Student: The target is a lipocalin family protein from Pontibacter, possibly just one domain of it: MKLTTIRSLLFALSILSFLTSCEKDEEDSELSRTELLTAETWNGDRILIGGQDAADYPGAANLVPDPKSLRITFNTDGTFTGQYTQNGQTIPASGNWELSEDEQTITGDFFGLASEAEIETLTTSNLNLTTTVQLPNFPFPLPAELRLVR

The starting minibinder is: SLEKFKRRVRKFEKKMDENADKLRVIERRDERDEELNMIRVIFRLELPNGDIYHIEYEYDEKKDKIYFYLEEYPSEEREREREREQ

The two are predicted to dock like this:
Amino acid sequence: MKLTTIRSLLFALSILSFLTSCEKDEEDSELSRTELLTAETWNGDRILIGGQDAADYPGAANLVPDPKSLRITFNTDGTFTGQYTQNGQTIPASGNWELSEDEQTITGDFFGLASEAEIETLTTSNLNLTTTVQLPNFPFPLPAELRLVR
Amino acid sequence: SLEKFKRRVRKFEKKMDENADKLRVIERRDERDEELNMIRVIFRLELPNGDIYHIEYEYDEKKDKIYFYLEEYPSEEREREREREQ
């Protein structure tokens, strides 16, 4: 019997929960989530699917955009522009975006992967979004994380 | 946060229900480890070809971090077919 899956990956040495210093009053409170999102273009860093880096999947180039190619700019007027590269082709994107009332969710278009994502992390330099994606070769939707930096 | 974790688990389960024509949730197990401050929700999914997927959502209360793990167990017949094609 052979269970040859990606299950042998034991430790995601997971991303540090860095100490956010809540005692440093007011510095994080000076920028709204909209101001953080719209300040400048976000650049892609990683895509995780099913808890694993998408690059580790066989045939990843056919399944998802190149993570480092992701670009998105959120404008204060509620529009966005962006682009990504997949299979050697650069694909532009544009449309509208909106924060939910509780500001935990963004609707829009996220590189052809999803139209809605939750904000996991948002700082001056990091935007991590979580969503659900349907890969062509997979029988059900998977959790995914888009990690962007600037 | 715990509310974000619960929401993600509910959203995932809802999506599995919406795909009931393609898969079956054969088990859901909820675990809480008070000593480690960990909460886990584990799903076992079965596809029509007999493949099994183990899906685990895990919330680390100390770190306020949500983890997702997935493991595939191909059916015996699919394993034989793959070996023959190699």

Tutor: All structures and outcomes here are computed, and none has been confirmed by experiment.

Student: The first design changes binder Lys15 to Gln and Asn37 to Gly. Lys15, in helix 1, rests against target Pro141, while Asn37, in strand 2, has no stable contact. What happens?

Tutor: Predicted affinity rises sharply, making this the current lead. The binder repositions: Gln15 meets target Phe140, and binder Asn19 and Lys22 reach target Pro139. Gly37 makes no lasting contact. An uncharged side chain may suit this hydrophobic loop better, but neither change is tested alone.

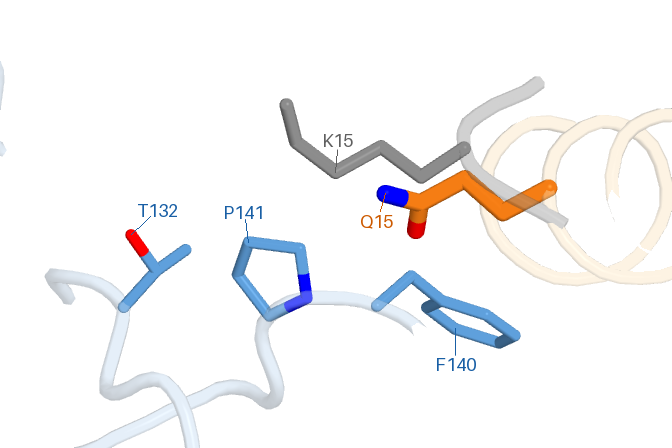
Lys15 to Gln near target Phe140 and Pro141, with the old side chain gray, the new one orange and target residues blue. Here and below, any dashes link polar atoms that lie close in one sampled model; the text follows the consensus of the predictions, so the two can differ.

Student: What about Tyr53 to Trp with Glu72 to Tyr? In the binder's sheet, Tyr53 lies against target Phe138 and Glu72 grazes target Pro58.

Tutor: That is expected to be a much weaker binder. Both new rings reach target Asn137, but the pose moves and binder Arg8 loses its salt bridges to target Glu118 and Glu120. The added bulk may pull the binder away from those acids.

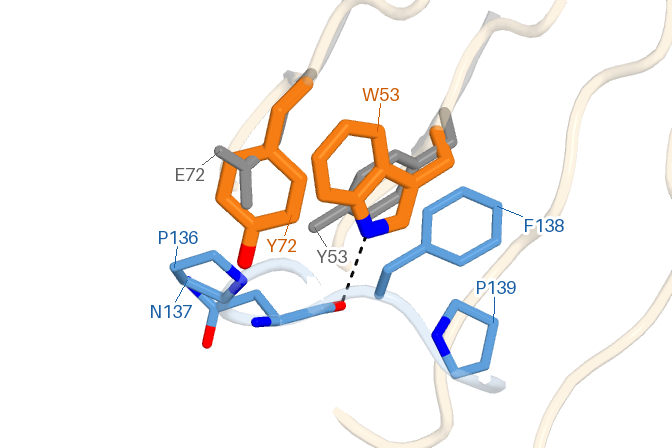
Tyr53 to Trp and Glu72 to Tyr near target Asn137 and Phe138, with the old binder overlaid on the new pose.

Student: And Lys4 to Arg with Ile66 to Val? Binder Lys4 only brushes target Gln104, Glu118 and Ile119; Ile66, in strand 4, has no steady partner.

Tutor: The pair is predicted to strengthen binding and becomes the current lead. Arg4 hydrogen-bonds to target Gln104 and forms salt bridges with Glu118 and Glu120, while Val66 stays out of contact. Arginine's broad, charged tip can engage several partners at once, a plausible reason, though Val66 could contribute indirectly.

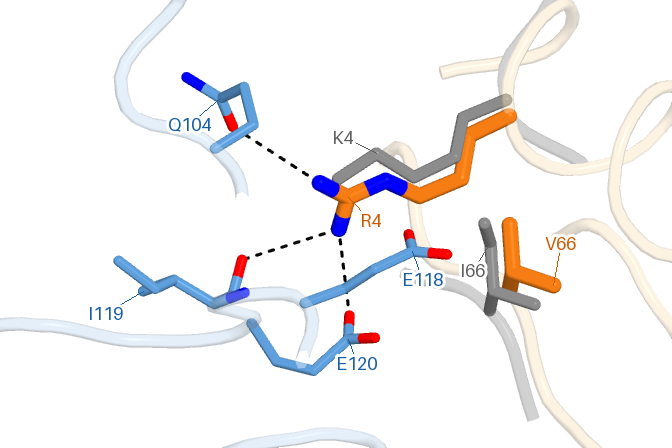
Lys4 to Arg and Ile66 to Val, shown with target Gln104, Glu118, Ile119 and Glu120.

Student: Next come Asn19 to Leu and Leu45 to Ile. Binder Asn19 sits against target Pro139 and Phe140, and Leu45 against Phe138.

Tutor: Predicted affinity falls steeply. Both new side chains settle on target Phe140 in a shifted pose, and binder Arg4 loses its salt bridge to target Glu118. Fitting the loop's shape seems to matter more than simply adding hydrophobic surface.

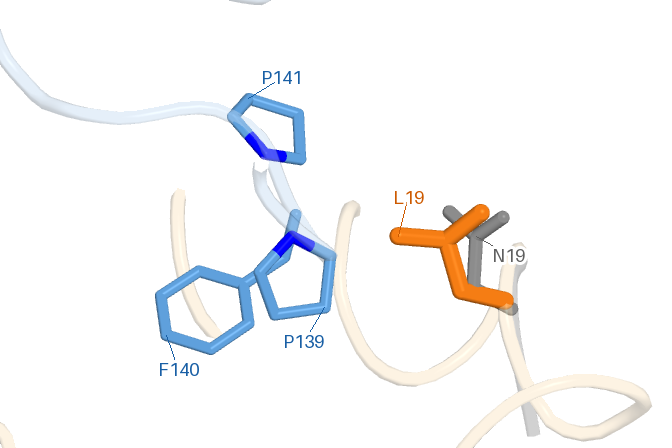
Asn19 to Leu near target Pro139 and Phe140, with the old binder overlaid on the new pose.

Student: How about Gln15 to Met with Leu47 to Ser? Binder Gln15 touches target Phe140, and Leu47, in strand 2, touches Phe138.

Tutor: This is predicted to weaken binding greatly, and no reliable pose emerges. Serine would withdraw hydrophobic cover from target Phe138, but without a trustworthy structure that is only a guess.

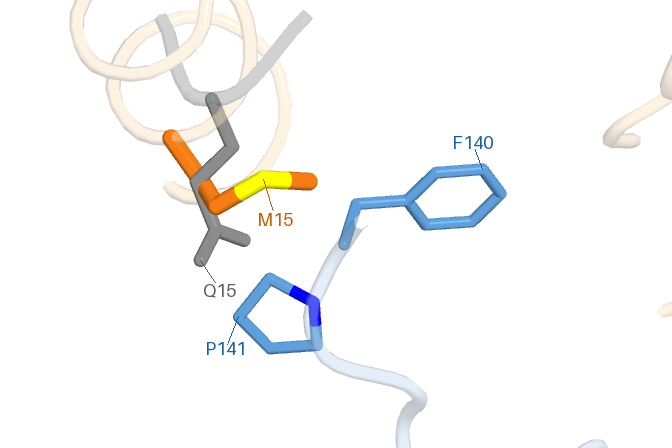
Gln15 to Met beside target Phe140 and Pro141.

Student: Suppose Asn19 goes to Phe and Lys22 to Ile. Both binder residues contact target Pro139, and Asn19 also meets Phe140.

Tutor: Expect a far weaker binder, whose placement is uncertain. Both designs with a larger, hydrophobic residue at binder position 19 fare badly, so space may be tight there, although each carries a second change.

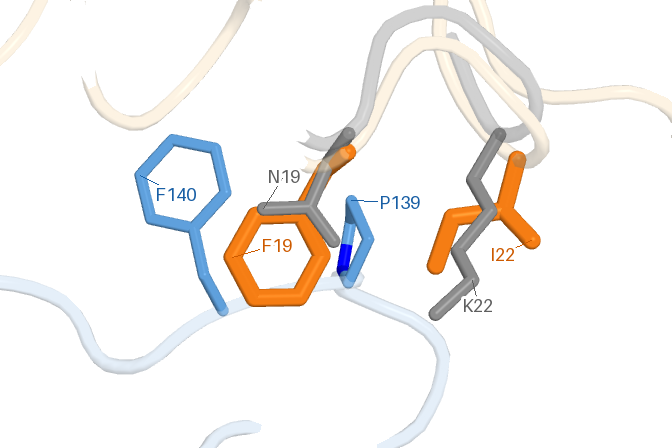
Asn19 to Phe and Lys22 to Ile near target Pro139 and Phe140, with the variant overlaid on the earlier pose.

Student: What of Arg7 to Gln with Tyr53 to Asp? Binder Arg7 forms a salt bridge with target Glu118, and Tyr53 leans on target Phe138.

Tutor: Predicted affinity falls. Gln7 has no steady partner, and Asp53 scarcely reaches target Phe138. A short, charged side chain is probably a poor substitute for a ring beside phenylalanine, and the lost salt bridge may add to the cost.

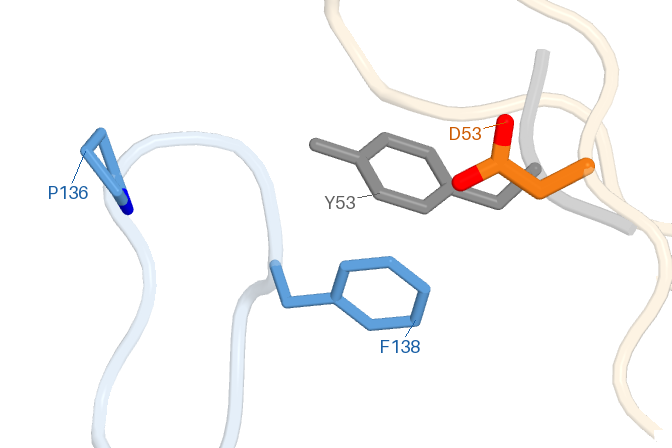
Tyr53 to Asp near target Pro136 and Phe138.

Student: Now Arg8 to Tyr and Phe12 to Tyr, both in helix 1. Binder Arg8 pairs with target Glu118 and Glu120, while Phe12 contacts Phe140 and Leu142.

Tutor: The expected result is much weaker binding. The binder shifts, bringing both tyrosines onto target Pro143, with Tyr8 also hydrogen-bonding to target Glu145. Binder Arg4 lets go of target Gln104 and Glu118. Removing a positive charge may release the helix from the acidic patch.

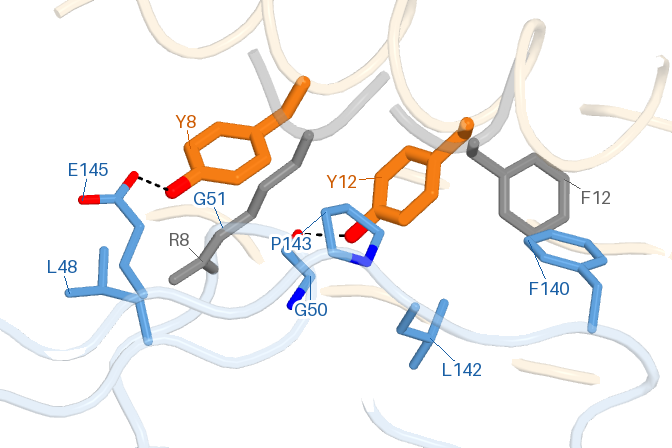
Arg8 to Tyr and Phe12 to Tyr near target Gly50, Pro143 and Glu145, with the old binder overlaid on the new pose.

Student: What if Arg7 to Gln comes with Phe68 to Trp? Binder Arg7 pairs with target Glu118, and Phe68, in strand 4, lies against Gly50 and Pro143.

Tutor: Predicted affinity drops a long way, with no dependable pose. The earlier design containing Gln7 still docks, which casts suspicion on Trp68. Its larger ring may not fit against the target here.

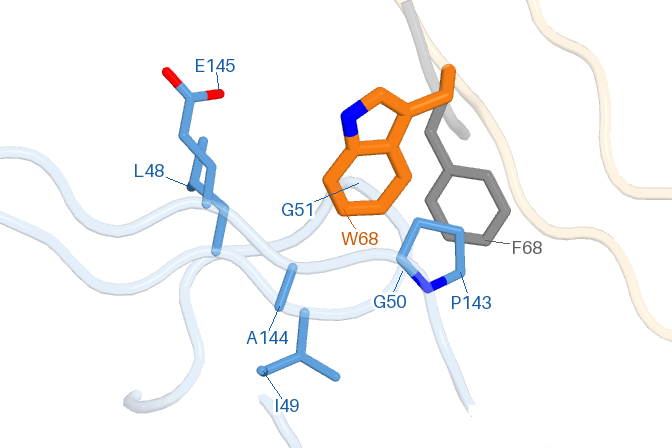
Phe68 to Trp near target Gly50 and Pro143.

Student: And Arg8 to Lys with Tyr53 to Trp? These binder positions hold the salt bridges to target Glu118 and Glu120 and a contact with Phe138, respectively.

Tutor: It is expected to be a weaker binder. Yet Lys8 keeps the salt bridges, and Trp53 touches target Leu135 as well as Phe138. Binder Arg4 loses target Gln104 and binder Asn19 loses target Pro139, hinting at a poorer fit, but the new side chains' own contacts don't explain the decline.

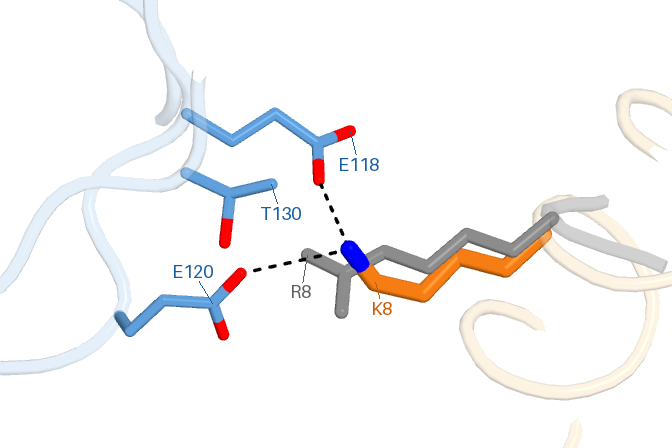
Arg8 to Lys beside target Glu118, Glu120 and Thr130.

Student: Then Gln15 to Trp and Phe68 to Val? Binder Gln15 rests on target Phe140, and Phe68 on Gly50 and Pro143.

Tutor: These are predicted to weaken binding severely, and the complex cannot be placed with confidence. Trp15 might crowd the target loop, or Val68 might leave a gap. Designs with larger and smaller residues at position 68 both suffer, consistent with a need for phenylalanine's size.

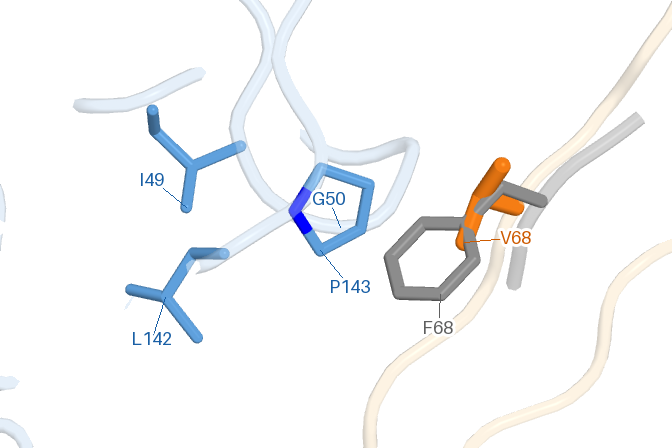
Phe68 to Val near target Gly50, Leu142 and Pro143.

Student: What do Met16 to Ile and Lys22 to Gln do? Binder Met16 touches target Phe140, and Lys22, in a loop, touches Pro139.

Tutor: Predicted affinity is essentially unchanged, so the current lead stays. Each replacement keeps its predecessor's partner. Binder position 16 apparently accepts another hydrophobic shape, and position 22 seems not to need a charge.

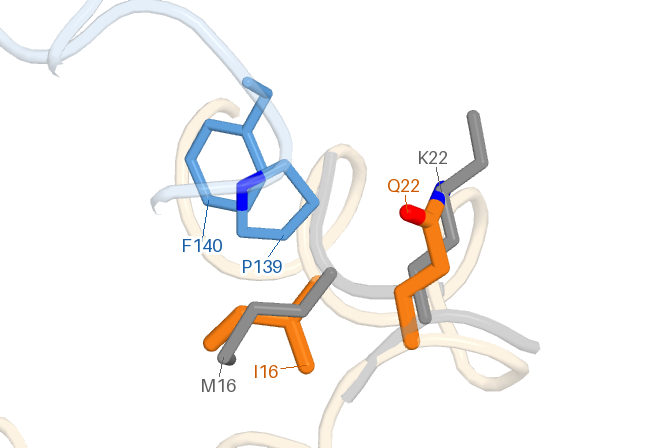
Met16 to Ile and Lys22 to Gln beside target Pro139 and Phe140.

Student: How about Asp17 to Glu with Glu72 to Ile? Binder Asp17, in helix 1, has no stable contact, and Glu72, in strand 4, only skims target Pro58.

Tutor: This is expected to be a stronger binder, and it becomes the current lead. Ile72 settles against target Tyr57, binder Leu70 gains target Ile49, and binder Arg8 gains target Thr130. A compact hydrophobic residue plausibly suits the tyrosine ring better than an acid does. Glu17 has no steady partner, but its share cannot be separated.

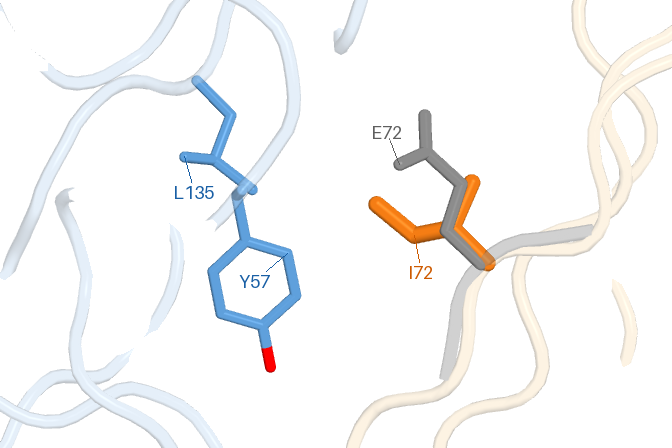
Glu72 to Ile near target Tyr57 and Leu135, with the old binder overlaid on the new pose.

Student: Next, Arg8 to Tyr with His54 to Glu. Binder Arg8 engages target Glu118, Glu120 and Thr130, while His54, in strand 3, has no lasting contact.

Tutor: Predicted affinity falls heavily. Tyr8 hydrogen-bonds to target Glu118, and Glu54 finds no partner. Binder Arg4 also loses its hydrogen bonds to target Gln104 and the Ile119 backbone. A neutral hydroxyl probably cannot replace arginine's hold on the acids.

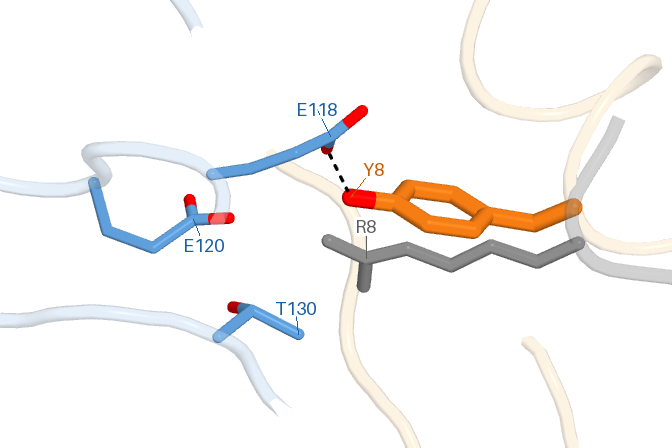
Arg8 to Tyr beside target Glu118, Glu120 and Thr130.

Student: And Arg8 to Met with Glu58 to Leu? Binder Arg8 again starts on target Glu118, Glu120 and Thr130; Glu58, in strand 3, has no steady partner.

Tutor: The predictions give a much weaker binder. Neither new residue holds a contact, the pose moves, and binder Arg7 loses target Glu118. Methionine is long and flexible but uncharged, which suggests that reach alone is insufficient.

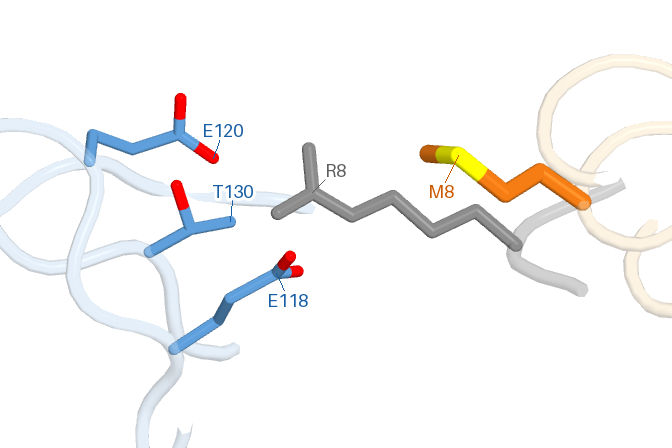
Arg8 to Met near target Glu118, Glu120 and Thr130.

Student: What about Arg4 to His and Phe12 to Trp? Binder Arg4 contacts target Gln104, Glu118, Ile119 and Glu120, and Phe12 lies on Phe140.

Tutor: Together they are predicted to weaken binding drastically, leaving no credible pose. Histidine is shorter and mostly neutral, so it may miss the acids, while tryptophan may crowd the target loop. Either could be responsible.

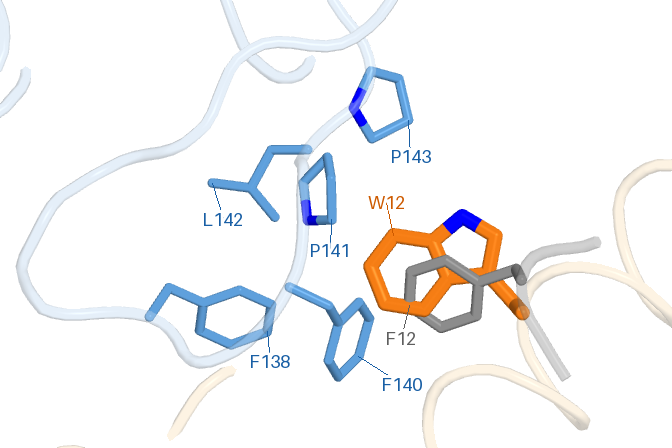
Phe12 to Trp near target Phe138, Phe140 and Leu142.

Student: Suppose Arg7 goes to Lys and Tyr69 to Ser. Binder Arg7 has its salt bridge to target Glu118, and Tyr69, in strand 4, just grazes Gly50.

Tutor: Predicted affinity holds about level, and the current lead is kept. Lys7 makes no stable contact, Ser69 still grazes target Gly50, and binder Arg8 gains a hydrogen bond to target Thr130. The salt bridge from position 7 therefore looks dispensable, at least with a positive charge still there.

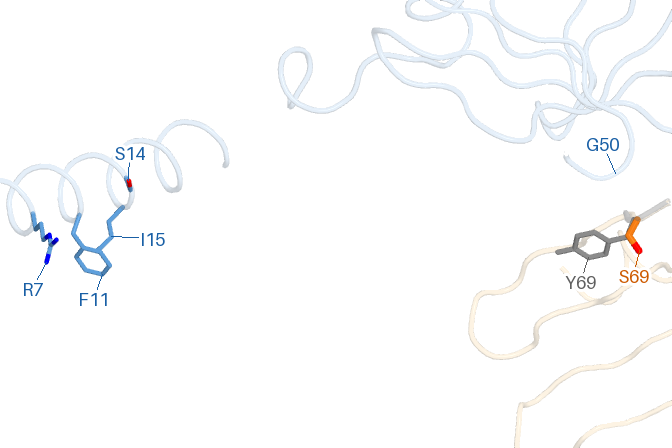
Tyr69 to Ser, shown with target Phe11, Ser14, Ile15 and Gly50.

Student: And Arg8 to Leu with Tyr53 to Val? Binder Arg8 meets target Glu118, Glu120 and Thr130, and Tyr53 meets Phe138.

Tutor: Predicted affinity plunges, and the binder has no well-defined position. Leucine cannot pair with acids and valine offers less surface to target Phe138, so both regions may lose support at once.

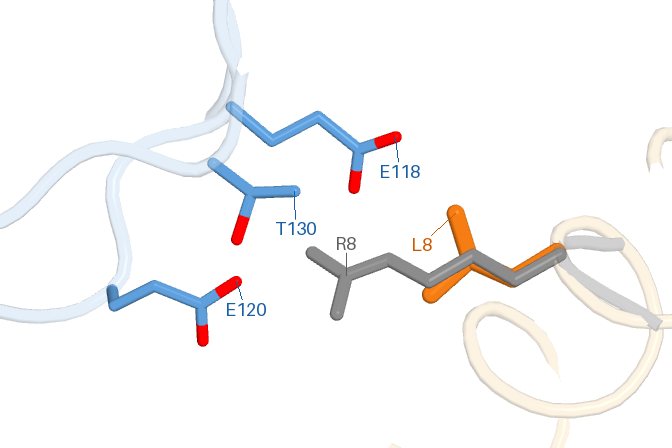
Arg8 to Leu near target Glu118, Glu120 and Thr130, with the variant overlaid on the earlier pose.

Student: Which design comes out best overall?

Tutor: The current lead, which carries Lys4 to Arg, Lys15 to Gln, Asp17 to Glu, Asn37 to Gly, Ile66 to Val and Glu72 to Ile. It is expected to be a far stronger binder than the start, and its modelled interface is confident.

Its sequence is: SLERFKRRVRKFEKQMEENADKLRVIERRDERDEELGMIRVIFRLELPNGDIYHIEYEYDEKKDKVYFYLEIYPSEEREREREREQ

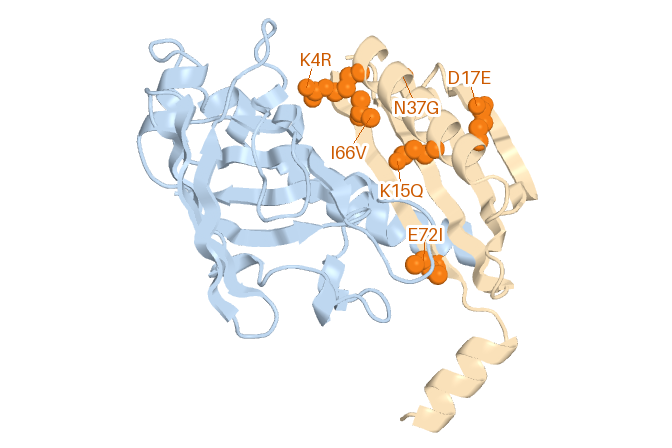
The final complex, with the target pale blue, the binder pale orange and side chains that differ from the start as orange spheres.

Student: So what does this target want from a binder?

Tutor: The predictions favor positive charge at its acidic patch and closely fitted packing around its hydrophobic loop. Arginines at binder positions 4 and 8 pair with target Glu118 and Glu120. Every design replacing Arg8 loses predicted affinity, even one with lysine, whereas position 7 accepts lysine.

At the loop, binder Phe12, Gln15, Met16 and Asn19 surround target Phe140, while binder Leu45, Leu47, Tyr53 and Ile55 cover target Phe138. Along strand 4, the predictions favor Phe68 against target Pro143, and the aliphatic Leu70 and Ile72 against target Tyr57.

Since the changes come in pairs, single-position lessons are inferences. Still, the predictions argue against removing the charge at binder positions 4 or 8, enlarging 12, 15, 19, 53 or 68, and shrinking the side chains at 47, 53 or 68.